# Shaping a nanobody against a MORN motif-containing protein

The surface this nanobody covers takes in a helical segment, neighboring strands and several loops, and mixes hydrophobic side chains with charged ones. It belongs to a MORN motif-containing protein from an Acidobacteriota bacterium.

Target sequence: MAVLTEEMIINNQYTGDGEYTWVTGKKYEGPWVNGLQDGEGKETEPEGHVYEGGFVEGERIGSYKKTFVNGVICEAVINEVGAAPINCVYSNIPENLQHLFNADGTLK

Starting nanobody: DVQLQASGGGSVQAGGSLRLSCVASQNIDIRWQLGWYRQVPGSQRERVALIRNGNTNYAGSVEGRFTISRDNAKNSIYLQMNNLKPEDSAVYYCRALDEDSYWGQGTQVTVSS

Folding the sequences together gives this model.
Amino acid sequence: MAVLTEEMIINNQYTGDGEYTWVTGKKYEGPWVNGLQDGEGKETEPEGHVYEGGFVEGERIGSYKKTFVNGVICEAVINEVGAAPINCVYSNIPENLQHLFNADGTLK
Amino acid sequence: DVQLQASGGGSVQAGGSLRLSCVASQNIDIRWQLGWYRQVPGSQRERVALIRNGNTNYAGSVEGRFTISRDNAKNSIYLQMNNLKPEDSAVYYCRALDEDSYWGQGTQVTVSS
Repeated sequence: MAVLTEEMIINNQYTGDGEYTWVTGKKYEGPWVNGLQDGEGKETEPEGHVYEGGFVEGERIGSYKKTFVNGVICEAVINEVGAAPINCVYSNIPENLQHLFNADGTLK
Repeated sequence: DVQLQASGGGSVQAGGSLRLSCVASQNIDIRWQLGWYRQVPGSQRERVALIRNGNTNYAGSVEGRFTISRDNAKNSIYLQMNNLKPEDSAVYYCRALDEDSYWGQGTQVTVSS
């Protein structure tokens, strides 16, 4: 997988698979179209949380799996650009946090 | 945090023109992807025009009729919309994208036949 530069993304509007890391430490690995994340990708947030799912023109959209640094997993859906996630179901919840969740994995 | 305020929408007859403006709360780095998107109720928000470091990209349905531009001194991006058609009626949103995406609240454009 290509390691992309700012020039490839910004100046050349890169299209193809690649990885890029912003100065904050946020990292994206996956497909790009015209310098924007587009397709099924993996995004590691600066604090270490990992999003795996769809991107459309640089926005998270569609079904996804988010893995938090403490190991908690959230599966949810974003139905349109700019919308909040829906159908959030959590799993791998540590014992000290289980009181915040229903038996089906939804948040109280 | 970057706040965006879009304005300039309104009602116009087919064939007319409008200019949308979007003002940012802070300086907009030339490396940011700036753009205009539009949405009709019941549909996904769609790309209209993008600009990043002088490079522009337009949806095919608006190419030749719409022009995106920026004014760094005014922290603003613009969409000049010429030869408007009823199909262009939508809420128009400006967007600034660096690492994160920032959206304006939108401005309504209505084109009558």

Numbering is sequential along each chain, not by an antibody scheme. Every structure and binding outcome here is computed from a model, not measured.

Initially, the binder's CDR1 and CDR2 meet target E6, I10, N11, G35 and L36. CDR3 reaches target W22, T24, K26, E57 and E59, with framework residues adding contacts. Each candidate makes substitutions in the working design, the best binder so far, and is compared with it.

## R95->K + E99->M

Would R95->K + E99->M likely compromise the binder's hold on the target?

Result: Yes, a weaker hold is predicted. In CDR3, R95 forms a salt bridge with target E59, while E99 hydrogen-bonds to target T24. Lysine keeps the charge with less reach, and methionine lacks the carboxylate. Either could matter, but the candidate has no reliable placement to inspect.

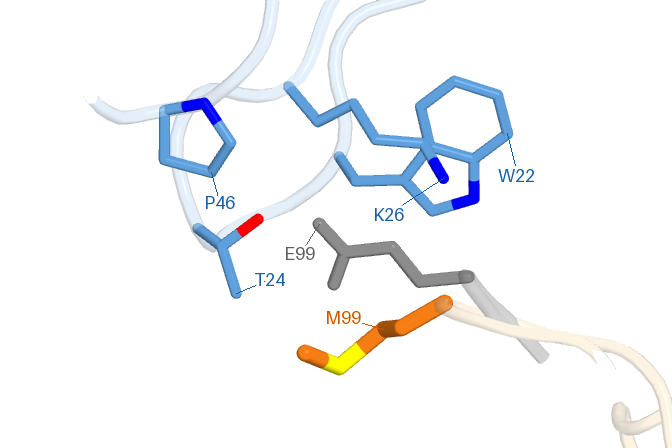
E99->M overlaid on the earlier pose near target W22, T24 and K26, with the old side chain gray, the new one orange and target residues blue. Dashes in these pictures mark polar contacts in a single prediction; the description keeps to bonds found in a majority of the models.

## R52->Y + E99->D

Is R52->Y + E99->D expected to be a stronger or a weaker binder?

Result: Weaker, by prediction. CDR2's R52 lies against target I10 and hydrogen-bonds to the target's G35 backbone, which a rigid ring may struggle to reproduce. Aspartate shortens the acid at 99. The modelled pose is too uncertain to separate these effects.

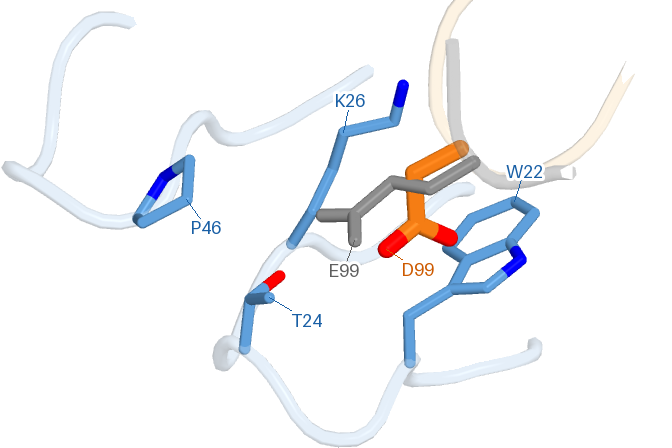
E99->D overlaid on the earlier pose near target W22, T24 and K26.

## D98->Y + E99->D

In which direction does D98->Y + E99->D move predicted binding?

Result: Sharply upward. CDR3's D98 only grazes target W22, whereas Y98 rests against target W22 and V23 and adds a backbone hydrogen bond to W22. D99 preserves the glutamate's contacts. Covering hydrophobic surface with a ring plausibly explains the gain, though neither substitution is tested alone. Both enter the working design.

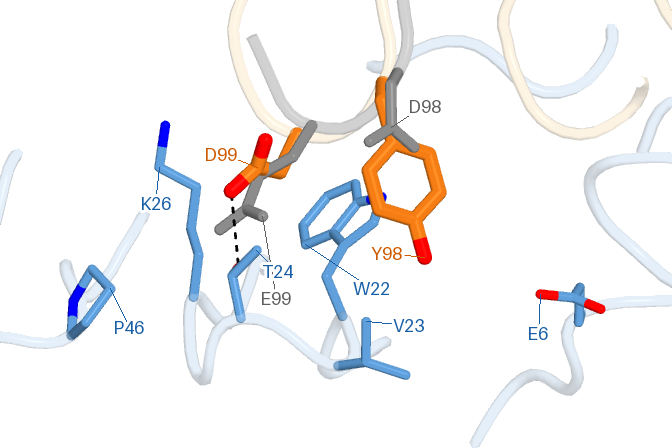
D98->Y + E99->D beside target W22, V23, T24 and K26.

## L50->Y + R52->I + R95->T

What is the predicted binding outcome of L50->Y + R52->I + R95->T?

Result: A large reduction. Tyrosine adds bulk where CDR2's L50 brushes target L36. Isoleucine cannot make R52's hydrogen bonds to the target backbone, and threonine cannot make R95's salt bridge to target E59. Without a dependable pose, these remain possible causes.

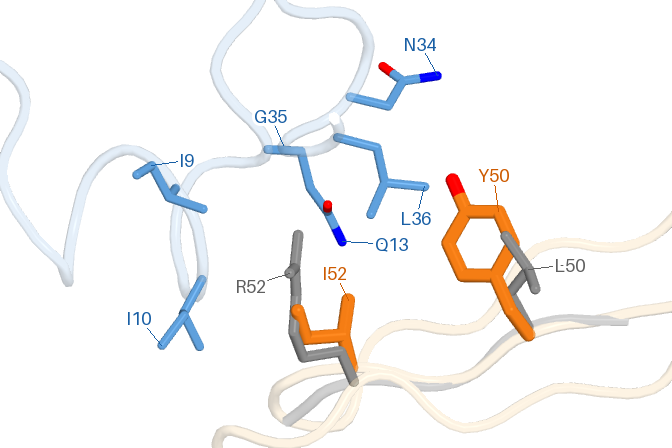
L50->Y + R52->I overlaid on the earlier pose near target I10, G35 and L36.

## L97->A + Y98->L

Is predicted binding enhanced by L97->A + Y98->L?

Result: No, it is greatly diminished. In CDR3, A97 gives up leucine's contact with target G58. L98 keeps the backbone hydrogen bond to target W22 but loses the ring's packing against W22 and V23. Binder Y37 and R95 also lose hydrogen bonds to target E57. The smaller side chains probably cover too little surface.

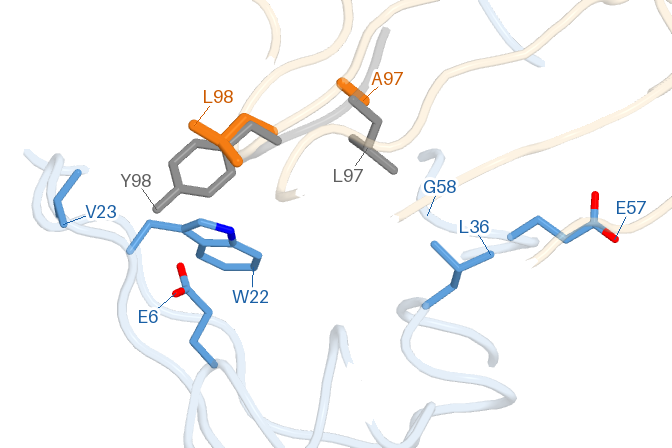
L97->A + Y98->L near target W22, V23 and G58.

## D99->L + S101->F

Would D99->L + S101->F likely weaken the binder's grip?

Result: Yes, the predicted grip is far weaker. These CDR3 residues hydrogen-bond to target T24 and E59, respectively. Hydrophobic replacements could leave those polar partners unsatisfied, although the model settles on no trustworthy arrangement.

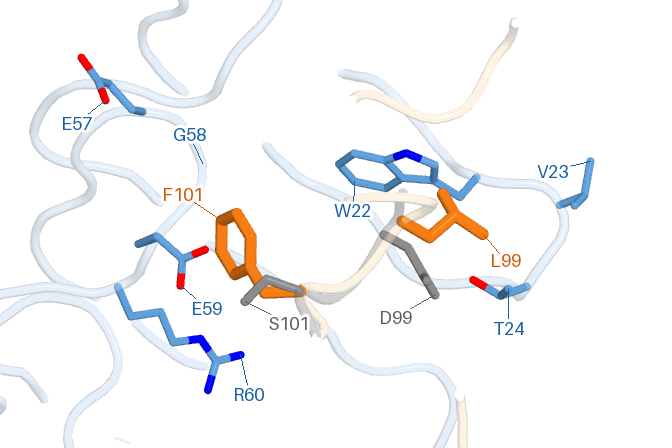
D99->L + S101->F overlaid on the earlier pose near target T24 and E59.

## L50->I + N53->K

Which better describes L50->I + N53->K, a stronger binder or a weaker one?

Result: A weaker one, as modelled. In CDR2, I50 loses a marginal contact with target L36, while K53 retains asparagine's contact with target I10 and hydrogen bond to target N11. These small local changes explain little, though binder R52 also loses its bond to the target's I9 backbone.

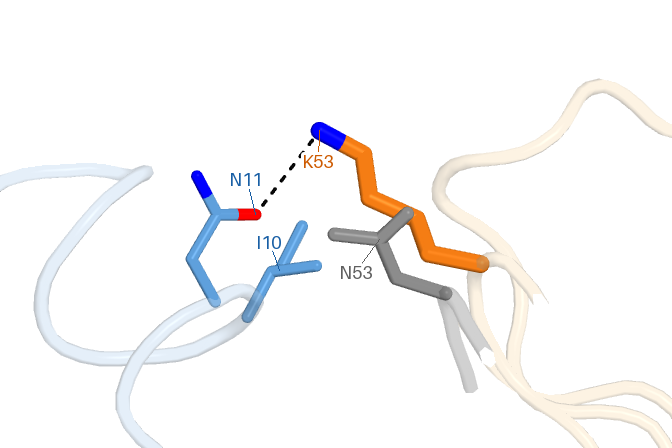
N53->K beside target I10 and N11.

## N53->I + N55->A

Which way does predicted binding shift with N53->I + N55->A?

Result: Steeply downward. I53 still touches target I10 and N11 but cannot hydrogen-bond to N11, and A55 largely withdraws from target Q13. Nearby, binder R52 trades target I9 and I10 for Q13 and N34. Removing the amides may unsettle CDR2.

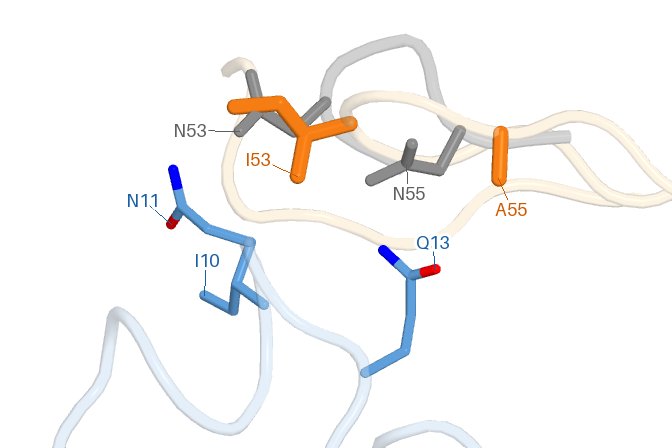
N53->I + N55->A beside target I10, N11 and Q13.

## N55->Q + Y98->M + D99->E

What binding outcome is expected from N55->Q + Y98->M + D99->E?

Result: A large predicted reduction. Q55 gains hydrogen bonds to target Q13 and the N11 backbone, and E99 matches aspartate's contacts. M98, however, hardly reaches target W22, losing tyrosine's packing and backbone bond. That loss plausibly outweighs the gains in CDR2.

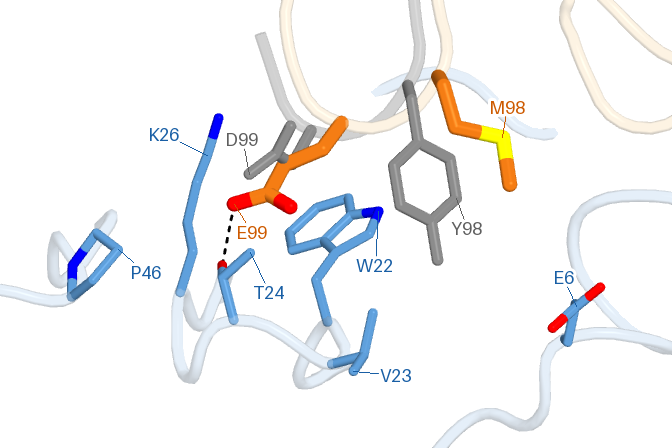
Y98->M + D99->E near target W22, V23, T24 and K26.

## R31->L + Y98->V

Does R31->L + Y98->V enhance predicted binding?

Result: No, it falls substantially. CDR1's R31 lies against target E6 and I10, and leucine removes its positive charge beside that acid. Valine offers target W22 and V23 much less surface than tyrosine. Both may hurt, but no credible pose emerges.

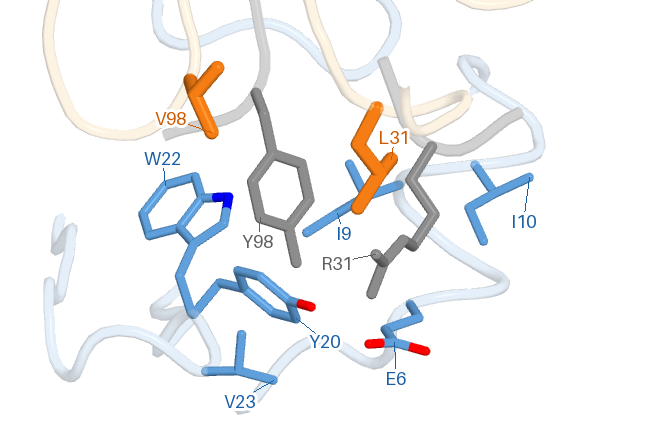
R31->L + Y98->V near target E6, I10, W22 and V23.

## I30->Y + L97->K

Is I30->Y + L97->K likely to compromise the hold on the target?

Result: Unlikely; the hold is predicted to tighten. CDR1's I30 only skims target I10, whereas Y30 sits against it and hydrogen-bonds to target E6. K97 maintains contact with target G58 and brings positive charge near target E57 and E59. Either may help, despite binder Y37 losing its bond to E57. Both join the working design.

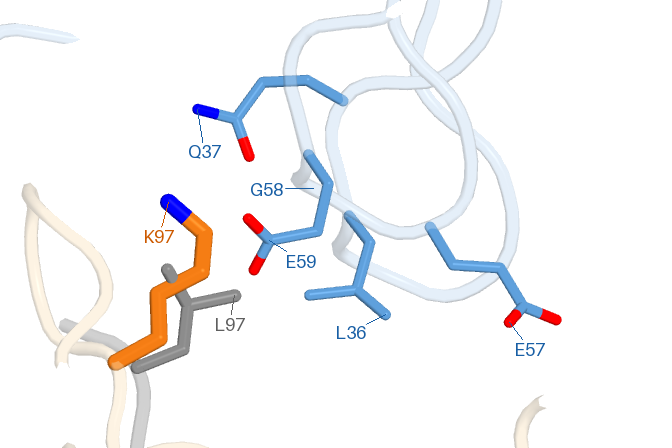
L97->K near target E57, G58 and E59.

## R95->T + D99->K

Should R95->T + D99->K make a stronger binder or a weaker one?

Result: A much weaker one is predicted. Threonine removes the salt bridge to target E59, while lysine puts positive charge beside target K26. Repulsion is plausible, but the candidate's position on the target is unresolved.

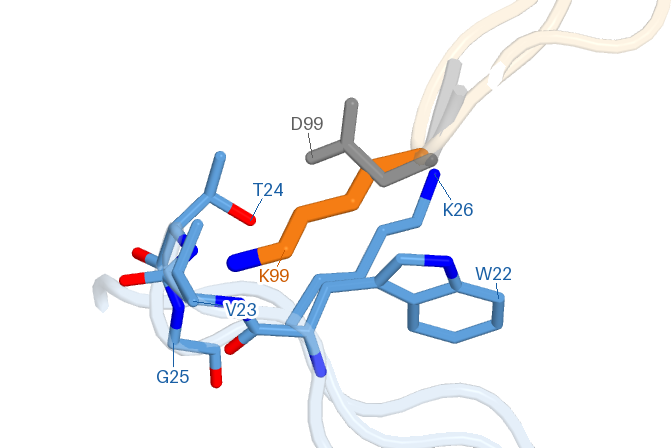
D99->K overlaid on the earlier pose near target W22, T24 and K26.

## L50->Q + R52->K + R95->L

In what direction does L50->Q + R52->K + R95->L take predicted binding?

Result: Downward. Q50, like leucine, scarcely meets target L36. K52 keeps target I10 and G35 but loses the I9 backbone bond. L95 touches target E59 without arginine's salt bridge or its bond to the E57 backbone, and binder Y30 and R31 release target E6. The combined loss of polar contacts may be responsible.

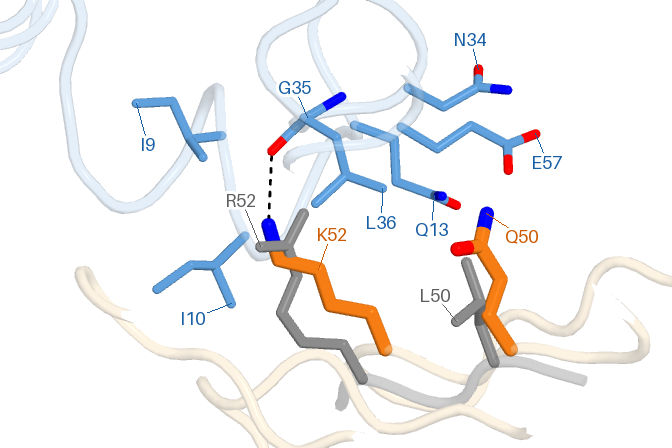
L50->Q + R52->K near target I9, I10, G35 and L36.

## N53->H + Y98->A + D99->Y

How does N53->H + Y98->A + D99->Y fare in predicted binding?

Result: It suffers a large reduction. H53 loses the hydrogen bond to target N11, A98 nearly abandons target W22, and Y99 keeps the packing at its position but not the bond to target T24. A ring at 99 apparently cannot offset these losses.

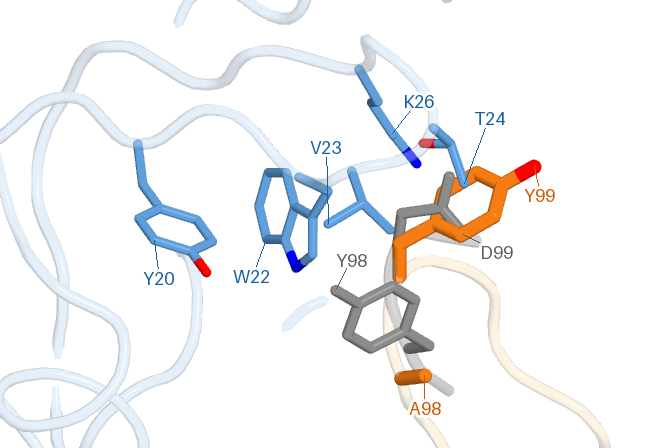
Y98->A + D99->Y near target W22, V23, T24 and K26.

## N53->G + K97->R + D100->N

Is binding expected to be enhanced by N53->G + K97->R + D100->N?

Result: No, predicted binding is diminished. R97 adds hydrogen bonds to target Q37 and the G58 backbone. However, G53 loses target N11 and most contact with I10. N100 removes a like charge near target E45 but reduces the salt bridge with target K26 to a hydrogen bond. The losses seem to dominate.

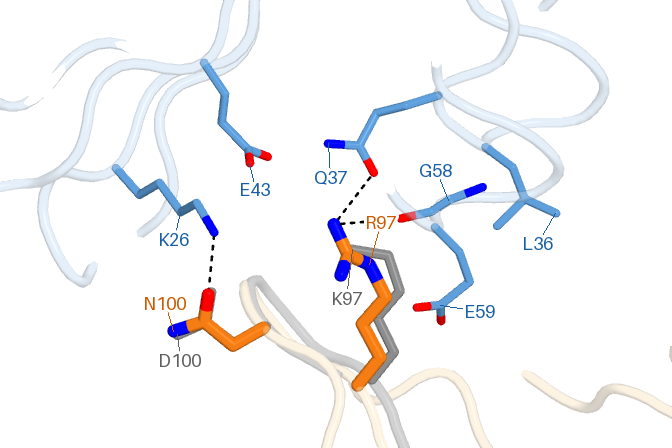
K97->R + D100->N near target K26, Q37 and G58.

## D99->E + S101->N

Would D99->E + S101->N likely loosen the binder's hold?

Result: Yes, considerably, in the prediction. N101 keeps serine's hydrogen bond to target E59 and adds one to the G58 backbone. E99 loses the backbone bond to target K26, and binder Q39 loses its bond to target E80. The contacts do not readily explain so large a drop.

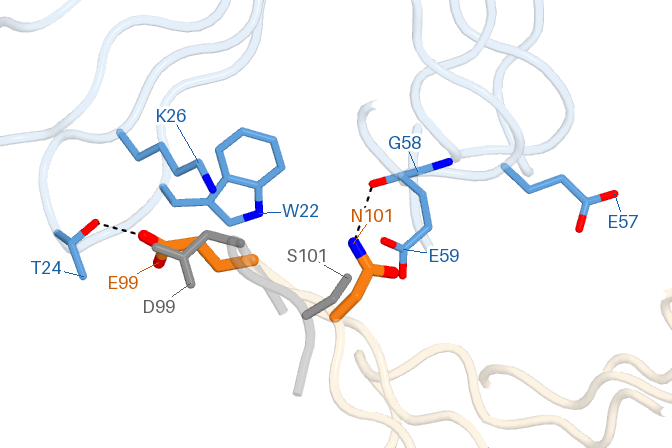
D99->E + S101->N near target T24, K26, G58 and E59.

## I28->L + Q33->A + R95->H

Is I28->L + Q33->A + R95->H likely a stronger binder or a weaker one?

Result: Stronger, by prediction. In CDR1, position 28 makes no lasting target contact either way, and A33 retreats from target L36, which binder K97 now touches. H95 gives up the E57 backbone bond and swaps the salt bridge with target E59 for a hydrogen bond. The smaller residues may ease the fit, but the cause is unclear. All three are kept.

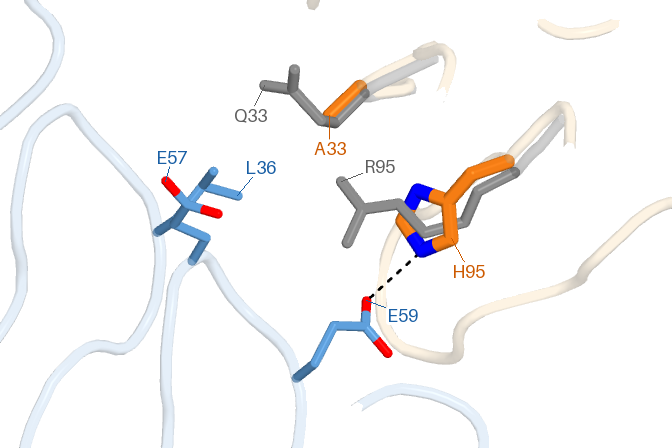
Q33->A + R95->H near target L36, E57 and E59.

## What this target asks of a binder

The best design combines I28->L + I30->Y + Q33->A + R95->H + L97->K + D98->Y + E99->D. It has a confidently modelled interface and is predicted to bind far better than the start.

Final nanobody: DVQLQASGGGSVQAGGSLRLSCVASQNLDYRWALGWYRQVPGSQRERVALIRNGNTNYAGSVEGRFTISRDNAKNSIYLQMNNLKPEDSAVYYCHAKYDDSYWGQGTQVTVSS

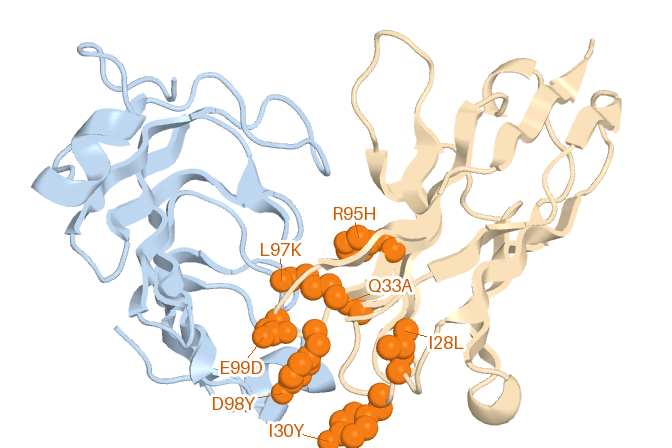
The whole final complex, with the target pale blue, the binder pale orange and the side chains that differ from the start as orange spheres.

Because substitutions come in groups, lessons about single positions are inferences. In CDR3, the predictions favor tyrosine at 98 against target W22, aspartate at 99 by target T24 and K26, and D100 paired with target K26. They also favor histidine at 95 and serine at 101 as hydrogen-bond partners for target E59, with lysine at 97 over target L36 and G58.

Around the target helix, the favored binder residues are Y30 and R31 against target E6 and I10, R52 reaching the target's G35 backbone, and N53 bonding to target N11. Framework Q39, Q44, R47 and W103 complete the interface at target E57, E59 and N79 to G82.

The predictions discourage giving up the ring at 98, placing hydrophobic or positive side chains at 99, and replacing R52 or N53. Extra hydrogen bonds elsewhere do not rescue candidates that give up established contacts.